# A helical minibinder on a bacterial DNA polymerase

The starting design was an 86-residue, four-helix minibinder set against a DNA-directed DNA polymerase from Gammaproteobacteria, possibly a single domain of that enzyme. Every structure and binding effect described here was computed, and none was measured.

Target sequence: MDRVVVIDTETTGLSPTEGGHRVINIAAVEIVDGVITGKVFHAFINPEGKKSHSKAFKVHKLTDEFLSKQPTFSEIAKPLLEFISGAKLSFYARHFDMPFIQSELDRSGIDVVLSRDFESSCLMVDFANRENNGRYVKLDSACIRYGIDISQRKVHGAAIDAELTAHLYV

Starting binder: MTEEEQKEFDRAAREVYTALLFYLVNTYGVEMTEEEFQEHLRLVLEVLRGAKSEEERREFDERFQEAMGKGSAEALLDLLERERGR

Backbone model:
Amino acid sequence: MDRVVVIDTETTGLSPTEGGHRVINIAAVEIVDGVITGKVFHAFINPEGKKSHSKAFKVHKLTDEFLSKQPTFSEIAKPLLEFISGAKLSFYARHFDMPFIQSELDRSGIDVVLSRDFESSCLMVDFANRENNGRYVKLDSACIRYGIDISQRKVHGAAIDAELTAHLYV
Amino acid sequence: MTEEEQKEFDRAAREVYTALLFYLVNTYGVEMTEEEFQEHLRLVLEVLRGAKSEEERREFDERFQEAMGKGSAEALLDLLERERGR
């Protein structure tokens, strides 16, 4: 049984270390033996007072007020870890998403190291190498090339982006 | 700064700006090859090594983000050339 979970995040800014930015939206989509099962984990996350950089807000459109009413990462960490347990993790932009999630795990005092405890892949890189002559492209462009419908995507959101990434993976 | 501290700074900066370049591709649609990616990263690290203070590094980060918002590898290269001249 080949279980893959595709993960996407939105954040308050560009780095969990430079500026202390936080994850505010996370989604995970299950794929088993190349088939999207329909099982999804999704959460909006209270960044505990961290405000979005103006450029990040332009991307995700989630207000500080909306986010202040959501659970914290610590409150959703165990359900998230249970959902991804035993799976290979796939991200469209792994070098961006994985450090953010790791930072949130560390802040929560959770003794999980994603790079050591999980096998992972970066679909932007894998797609470029296999299908696009080594040229990195945004998720939308890759989806359009394969006839995947992106018409529902009005803003960047973890749920819609993880779903699109899962369709591209398969 | 000791040699050990410089090595750690370089590693951390490489990690941060590698993430930012992937974000640039995915968020702003700037297409690039692996070769172009590595050249951009090399230039960013060169600029950061020349920065004399934490404030200068933060100011560069803001200008880098603004250049990213233009969605152009050319705009980013223009920024990097200007920053090297400082």
């Amino acid at each position: 049984m080949d279980r893959v979970v595709v993960i996407d995040t939105e954040t308050t800014g560009l780095s969990p270390t430079e500026g202390g930015h936080r994850v505010i939206n996370i989604a995970a989509v299950e794929i088993v033996d190349g088939v999207i099962t329909g099982k999804v984990f999704h959460a909006f996350i209270n960044p505990e007072g961290k405000k979005s950089h103006s450029k990040a807000f332009k991307v995700h459109k989630l207000t500080d007020e909306f986010l202040s009413k959501q659970p914290t990462f610590s409150e959703i960490a165990k359900p998230l870890l249970e959902f991804i347990s035993g799976a290979k993790l796939s991200f469209y932009a792994r070098h961006f998403d994985m450090p953010f999630i790791q930072s949130e795990l560390d802040r929560s005092g959770i003794d999980v190291v994603l790079s050591r405890d999980f096998e992972s892949s970066c679909l932007m890189v894998d797609f470029a190498n296999r299908e696009n002559n080594g040229r990195y492209v945004k998720l939308d462009s890759a989806c359009i090339r394969y006839g995947i419908d992106i018409s529902q995507r009005k803003v960047h959101g973890a749920a819609i982006d993880a779903e699109l990434t899962a369709h591209l993976y398969v | 700064m000791t040699e050990e501290e410089q090595k750690e700074f370089d590693r951390a900066a490489r990690e941060v700006y590698t993430a930012l370049l992937f974000y640039l591709v995915n968020t702003y649609g700037v297409e690039m090859t692996e070769e172009e990616f590595q050249e951009h990263l090399r230039l960013v690290l060169e600029v950061l090594r020349g920065a004399k203070s934490e404030e200068e590094r933060r100011e560069f980060d803001e200008r880098f983000q603004e250049a990213m918002g233009k969605g152009s590898a050319e705009a980013l290269l223009d920024l990097l050339e200007r920053e090297r001249g400082r």

The binder's first helix made most of the contacts. Its Phe22 sat among the target's His95, Met124, Val125 and Tyr136, while its Tyr23 lay against the target's Leu14 and Phe96. The binder's following loop and second helix gathered around target Tyr136, and its third helix reached target Leu14 through Gln65.

Each step below edited the best design so far, the parent, and was compared with it. Edits always refer to binder residues.

## The first helix and its neighbours

The first step, Glu15Ile/Tyr23Glu, was predicted to destabilize the complex, and the parent stayed. Glu15 had no steady partner, but Tyr23 had rested on the target's Leu14 and Phe96. The variant could not be placed reliably, so its contacts are unknown. Putting a charge where a ring had met two hydrophobic side chains is the likelier cause, though the edits were not separated.

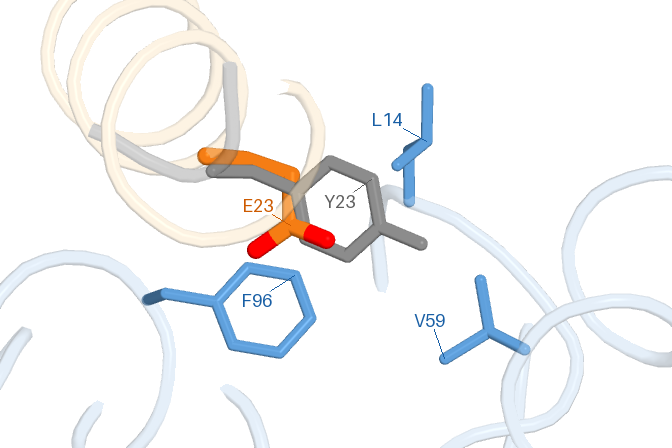
Tyr23Glu beside target Leu14, Val59 and Phe96, with the old side chain in gray, the new one in orange and target residues in blue. Throughout, dashed lines are the polar contacts of just the one model drawn; the description keeps to bonds found in a majority of the models.

With Ala19Gly/Phe37Leu, predicted affinity rose, and both edits were carried forward. Ala19 had leaned on target Phe96, whereas glycine only grazed Phe96 and His95. In the second helix, Leu37 kept the phenylalanine's contact with target Tyr136. Elsewhere, binder Phe22 reached target Cys122 and binder Thr33 met target Arg135. The smaller residues may have let the binder settle closer, but neither can be credited alone.

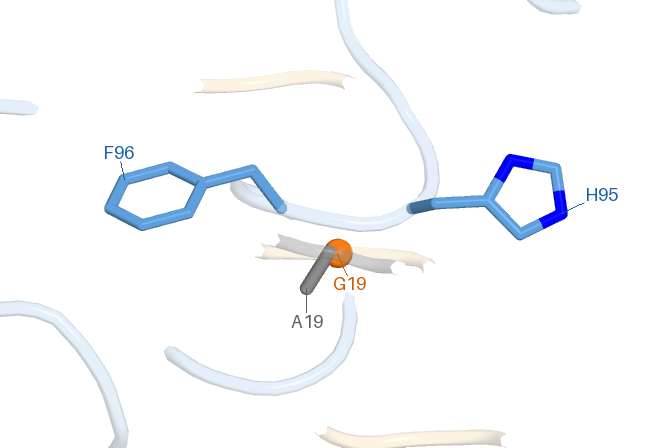
Ala19Gly with the target's His95 and Phe96.

Leu20Met was favored by the calculation and joined the parent. Both side chains lay against target Leu14, and binder Phe22 now also touched target Ala93. Methionine is hydrophobic like leucine but unbranched and more flexible, so it may have fitted Leu14 in a way that let the first helix seat better.

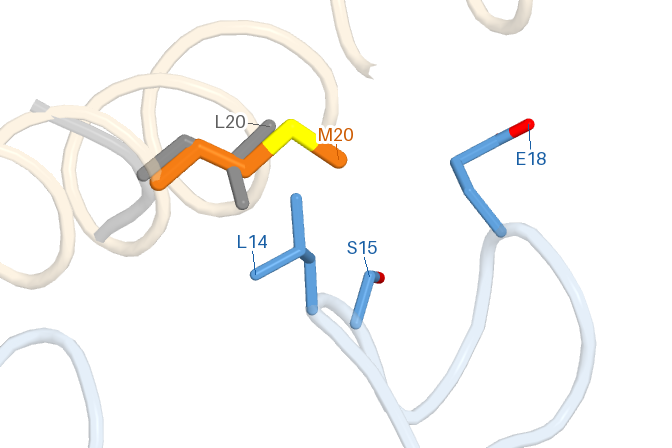
Leu20Met near the target's Leu14, Ser15 and Glu18.

## Positions away from the contact surface

Gln6Arg/Phe9Lys/Leu24Phe/Leu79Phe was expected to help, and all four edits were kept. The first three lay in the first helix and the last in the fourth. None held a steady contact with the target before or after, and binder Phe22 lost its touch on target Ala93. The contacts do not explain this gain.

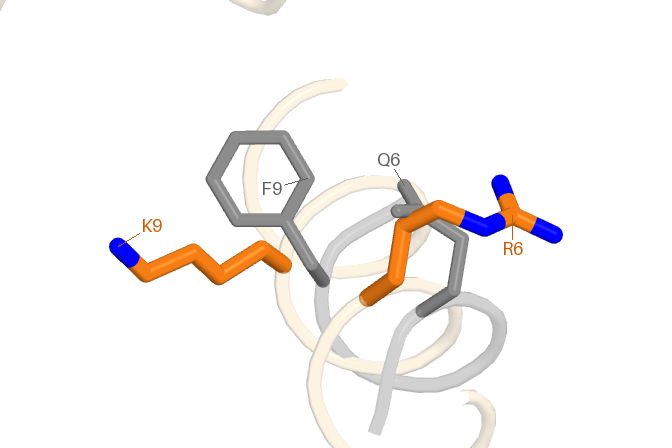
Gln6Arg and Phe9Lys, with no target residue close enough to be drawn.

His40Arg left predicted affinity about where it was, so the parent was retained. Neither residue at this second-helix position engaged the target consistently, which probably left the longer, positively charged arginine with nothing to add.

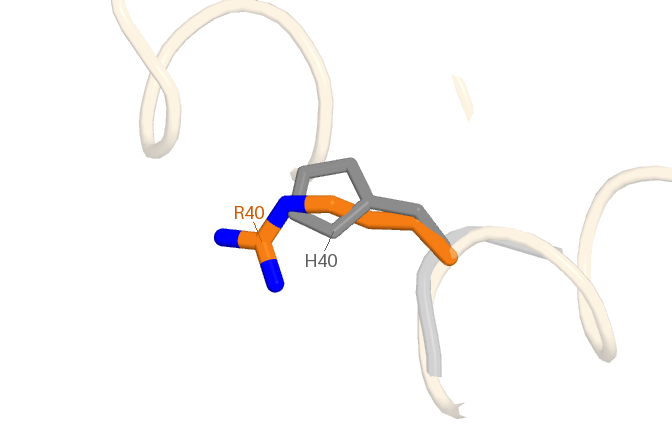
His40Arg, with no target residue near enough to appear.

## The surface from Phe96 to Tyr136

Gly19Leu/Phe22Leu/Tyr28Gln/Glu34Leu was strongly disfavored by the calculation and was dropped. No dependable bound structure emerged. In the parent, Phe22 had filled the space among target His95, Cys122, Met124, Val125 and Tyr136, and Glu34 had hydrogen-bonded to Tyr136. Leucine is smaller than phenylalanine, cannot make that hydrogen bond, and adds bulk where Gly19 faced target His95 and Phe96. Tyr28 had only brushed target Lys55. Several of these changes could have contributed.

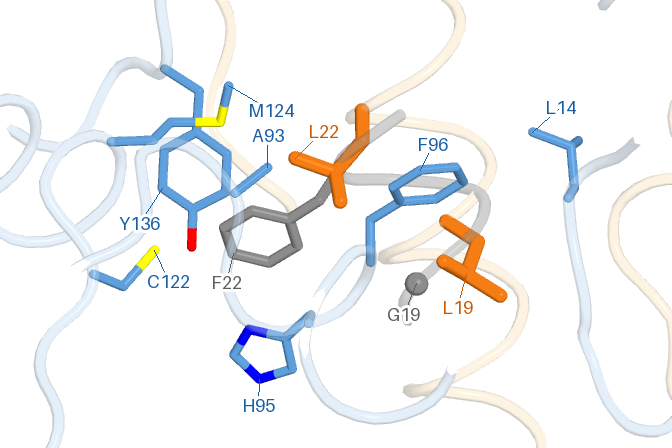
Phe22Leu and Gly19Leu among the target's Leu14, Ala93, His95, Phe96, Cys122, Met124 and Tyr136.

Predicted affinity fell sharply with Glu31Trp, which was also discarded. Glu31, in the loop after the first helix, had lain against target Arg135 and Val137 and formed a salt bridge with Arg135. With tryptophan, the binder's position became uncertain. This single edit suggests that the site suits an acid, has little room for a bulky ring, or both.

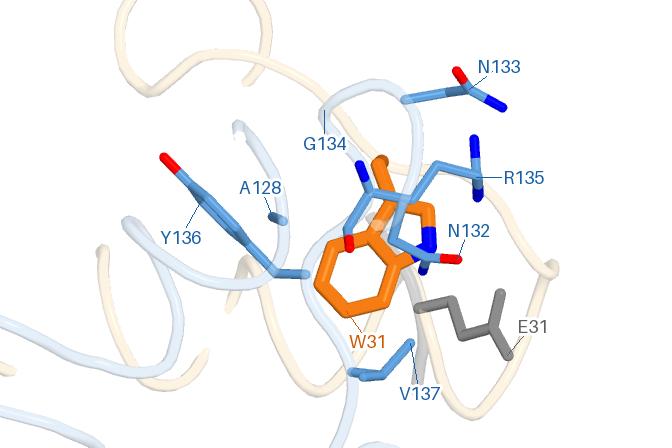
Glu31Trp laid onto the parent's pose, near target residues including Arg135, Tyr136 and Val137.

Gly19Leu/Tyr23Ile/Glu34Gln/Gln65His was predicted to destabilize the complex severely, and the parent stood. The model offered no trustworthy placement. The edits removed Tyr23's ring from target Leu14 and Phe96, neutralized the acid bonded to target Tyr136, and replaced another Leu14 neighbour, Gln65. Leucine at position 19 had now appeared in two heavy losses, consistent with crowding at target His95 and Phe96, but it was never tested alone.

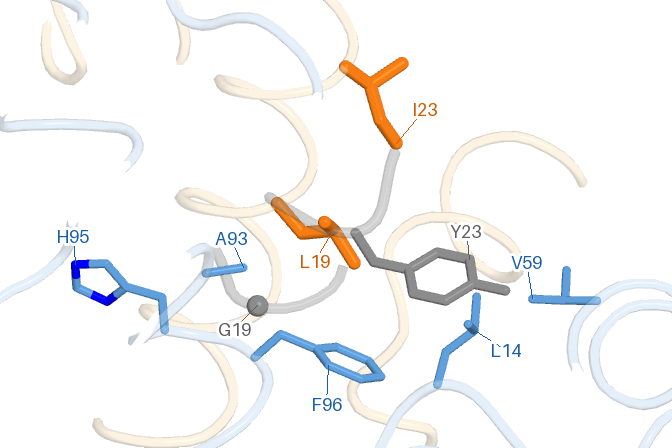
Tyr23Ile and Gly19Leu laid onto the parent's pose, with target Leu14, Val59, Ala93, His95 and Phe96.

The calculation was indifferent to Glu15Lys/Leu37Val, and neither edit was adopted. Glu15 had been just within reach of target Pro99, while lysine had no steady partner. Val37 still met target Tyr136, as leucine and phenylalanine had. Unless opposing effects cancelled, position 15 tolerated a charge reversal and position 37 a smaller hydrophobic residue.

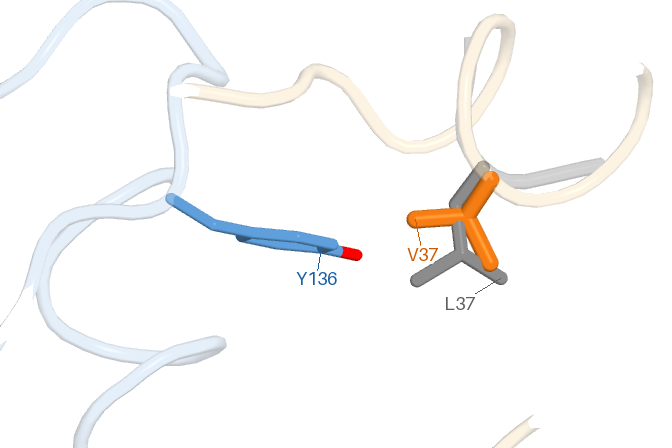
Leu37Val beside the target's Tyr136.

Val25Ile made no appreciable difference to predicted affinity, so valine stayed. Both residues, late in the first helix, nestled against target Met124, Tyr136 and Val137. There was apparently room for the extra carbon, but no new partner for it.

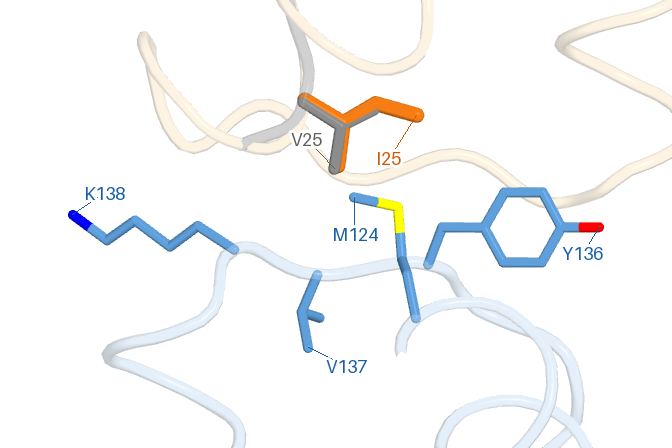
Val25Ile with the target's Met124, Tyr136, Val137 and Lys138.

Glu15Gln/Gly29Asn was expected to hurt badly and was set aside. Glu15 had made only glancing contact with target Pro99, as had Gly29 with target Lys138, and the variant had no reliable bound arrangement. Since lysine had seemed tolerable at position 15, suspicion falls on position 29. Glycine there may allow a tight turn out of the first helix or leave needed space, though this step did not isolate it.

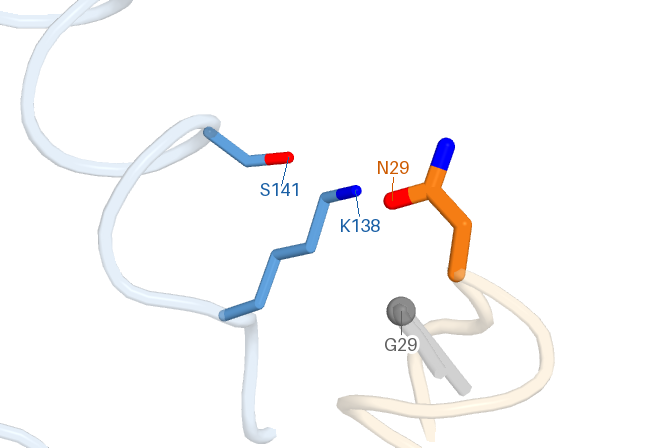
Gly29Asn near the target's Lys138 and Ser141.

## The third helix and the connecting loop

Gln65Trp was predicted to stabilize the complex and became part of the parent. Glutamine had touched only target Leu14, whereas tryptophan spread across Gly13, Leu14, His53, Lys55 and Ala56. Its broad ring plausibly covered surface that the slimmer amide had left exposed. Other contacts shifted too: binder Phe24 met target Leu14, binder Thr27 met target Val59, and binder Arg57 met target Glu18, while binder Met68 came away from Leu14.

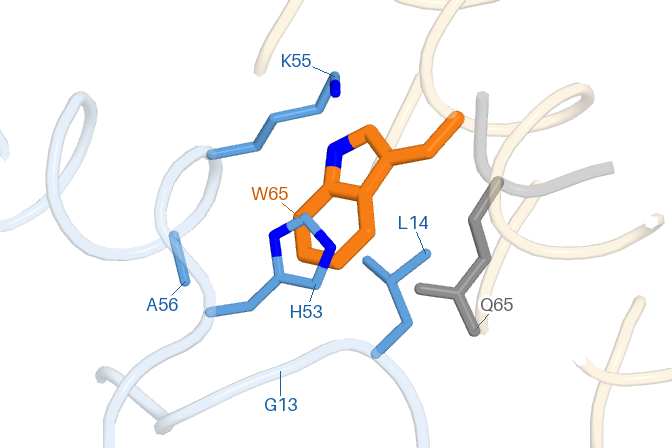
Gln65Trp with the target's Gly13, Leu14, His53, Lys55 and Ala56.

For Thr33Ile, predicted affinity held roughly level, and threonine was kept. This loop residue had rested on target Arg135, and isoleucine reached Gly134 as well. The added contact, on a fairly polar stretch of the target, apparently counted for little.

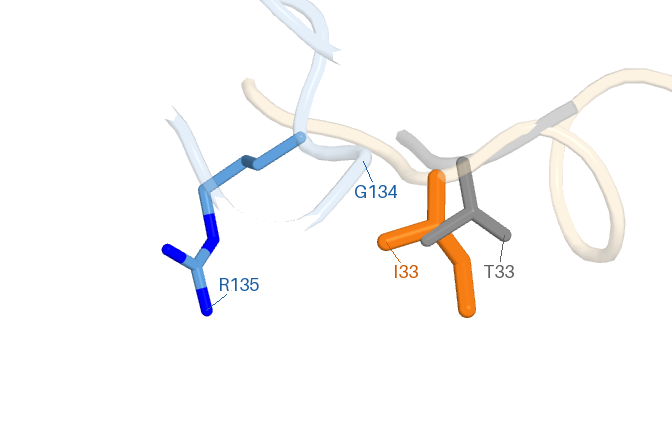
Thr33Ile beside the target's Gly134 and Arg135.

The calculation disfavored Tyr28Asn/Asp61Glu, leaving the parent in place. Tyr28 had skimmed target Lys55 and Val59, and asparagine had no steady contact. At position 61 in the third helix, either acid sat near the like charge of target Glu18. Binder Thr27 lost target Val59, and binder Arg57 lost both its packing and its salt bridge with Glu18. The longer acid may have disturbed that pair, or the missing ring may have loosened the end of the first helix.

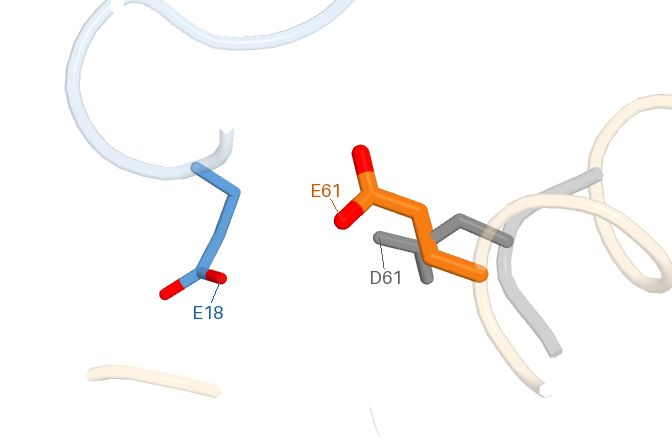
Asp61Glu near the target's Glu18.

Glu62Lys lowered predicted affinity and was not kept. Glu62, in the third helix, had lain against target His53 and hydrogen-bonded to it. Lysine held no steady contact, and binder Arg57 no longer packed against target Glu18. Histidine probably paired better with a carboxylate than with a positive charge, particularly with target Lys55 nearby.

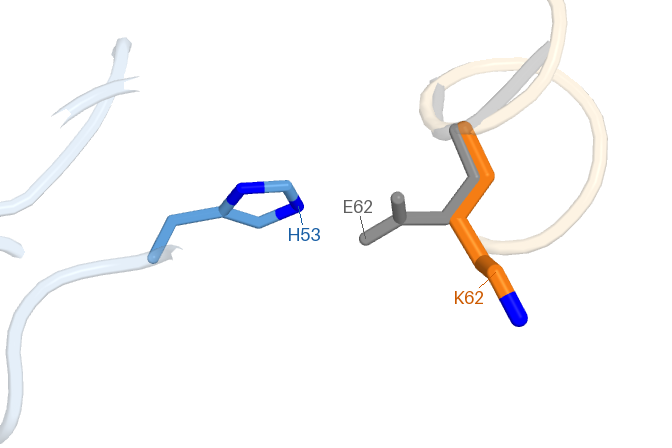
Glu62Lys beside the target's His53.

## What this target wants from a binder

The best design carried Gln6Arg/Phe9Lys/Ala19Gly/Leu20Met/Leu24Phe/Phe37Leu/Gln65Trp/Leu79Phe. The calculation favored it far above the start and modelled its interface with confidence.

Final binder: MTEEERKEKDRAAREVYTGMLFYFVNTYGVEMTEEELQEHLRLVLEVLRGAKSEEERREFDERFWEAMGKGSAEALLDFLERERGR

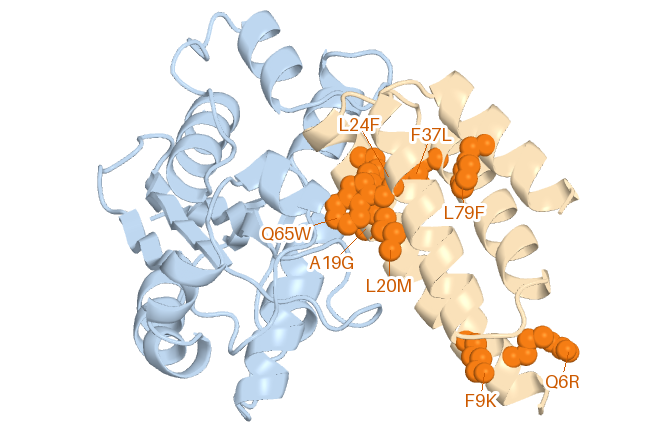
The final complex, with the target in pale blue, the binder in pale orange and side chains that differ from the start as orange spheres.

The predictions favored a hydrophobic face on the binder's first helix, with Phe22 between target His95 and Tyr136, Tyr23 against target Leu14 and Phe96, and valine or isoleucine at position 25. The clearest individual gains were Met20 and Trp65, both touching target Leu14, which made flexible hydrophobic packing and a broad ring the best-supported additions. Modest hydrophobic residues sufficed at position 37.

Polar contacts framed this surface. Single edits supported binder Glu31 beside target Arg135 and binder Glu62 beside target His53. The final model also kept hydrogen bonds from binder Asn26 to the backbone of target Leu139, and from binder Glu34 and the Met32 backbone to target Tyr136. Salt bridges joined binder Arg57 to target Glu18 and binder Glu66 to target Lys55.

The predictions argued against tryptophan at position 31 and lysine at position 62. Less certainly, because those edits came in groups, they favored keeping glycine at 19 and 29, rings at 22, 23 and 28, and the original acids at 34 and 61.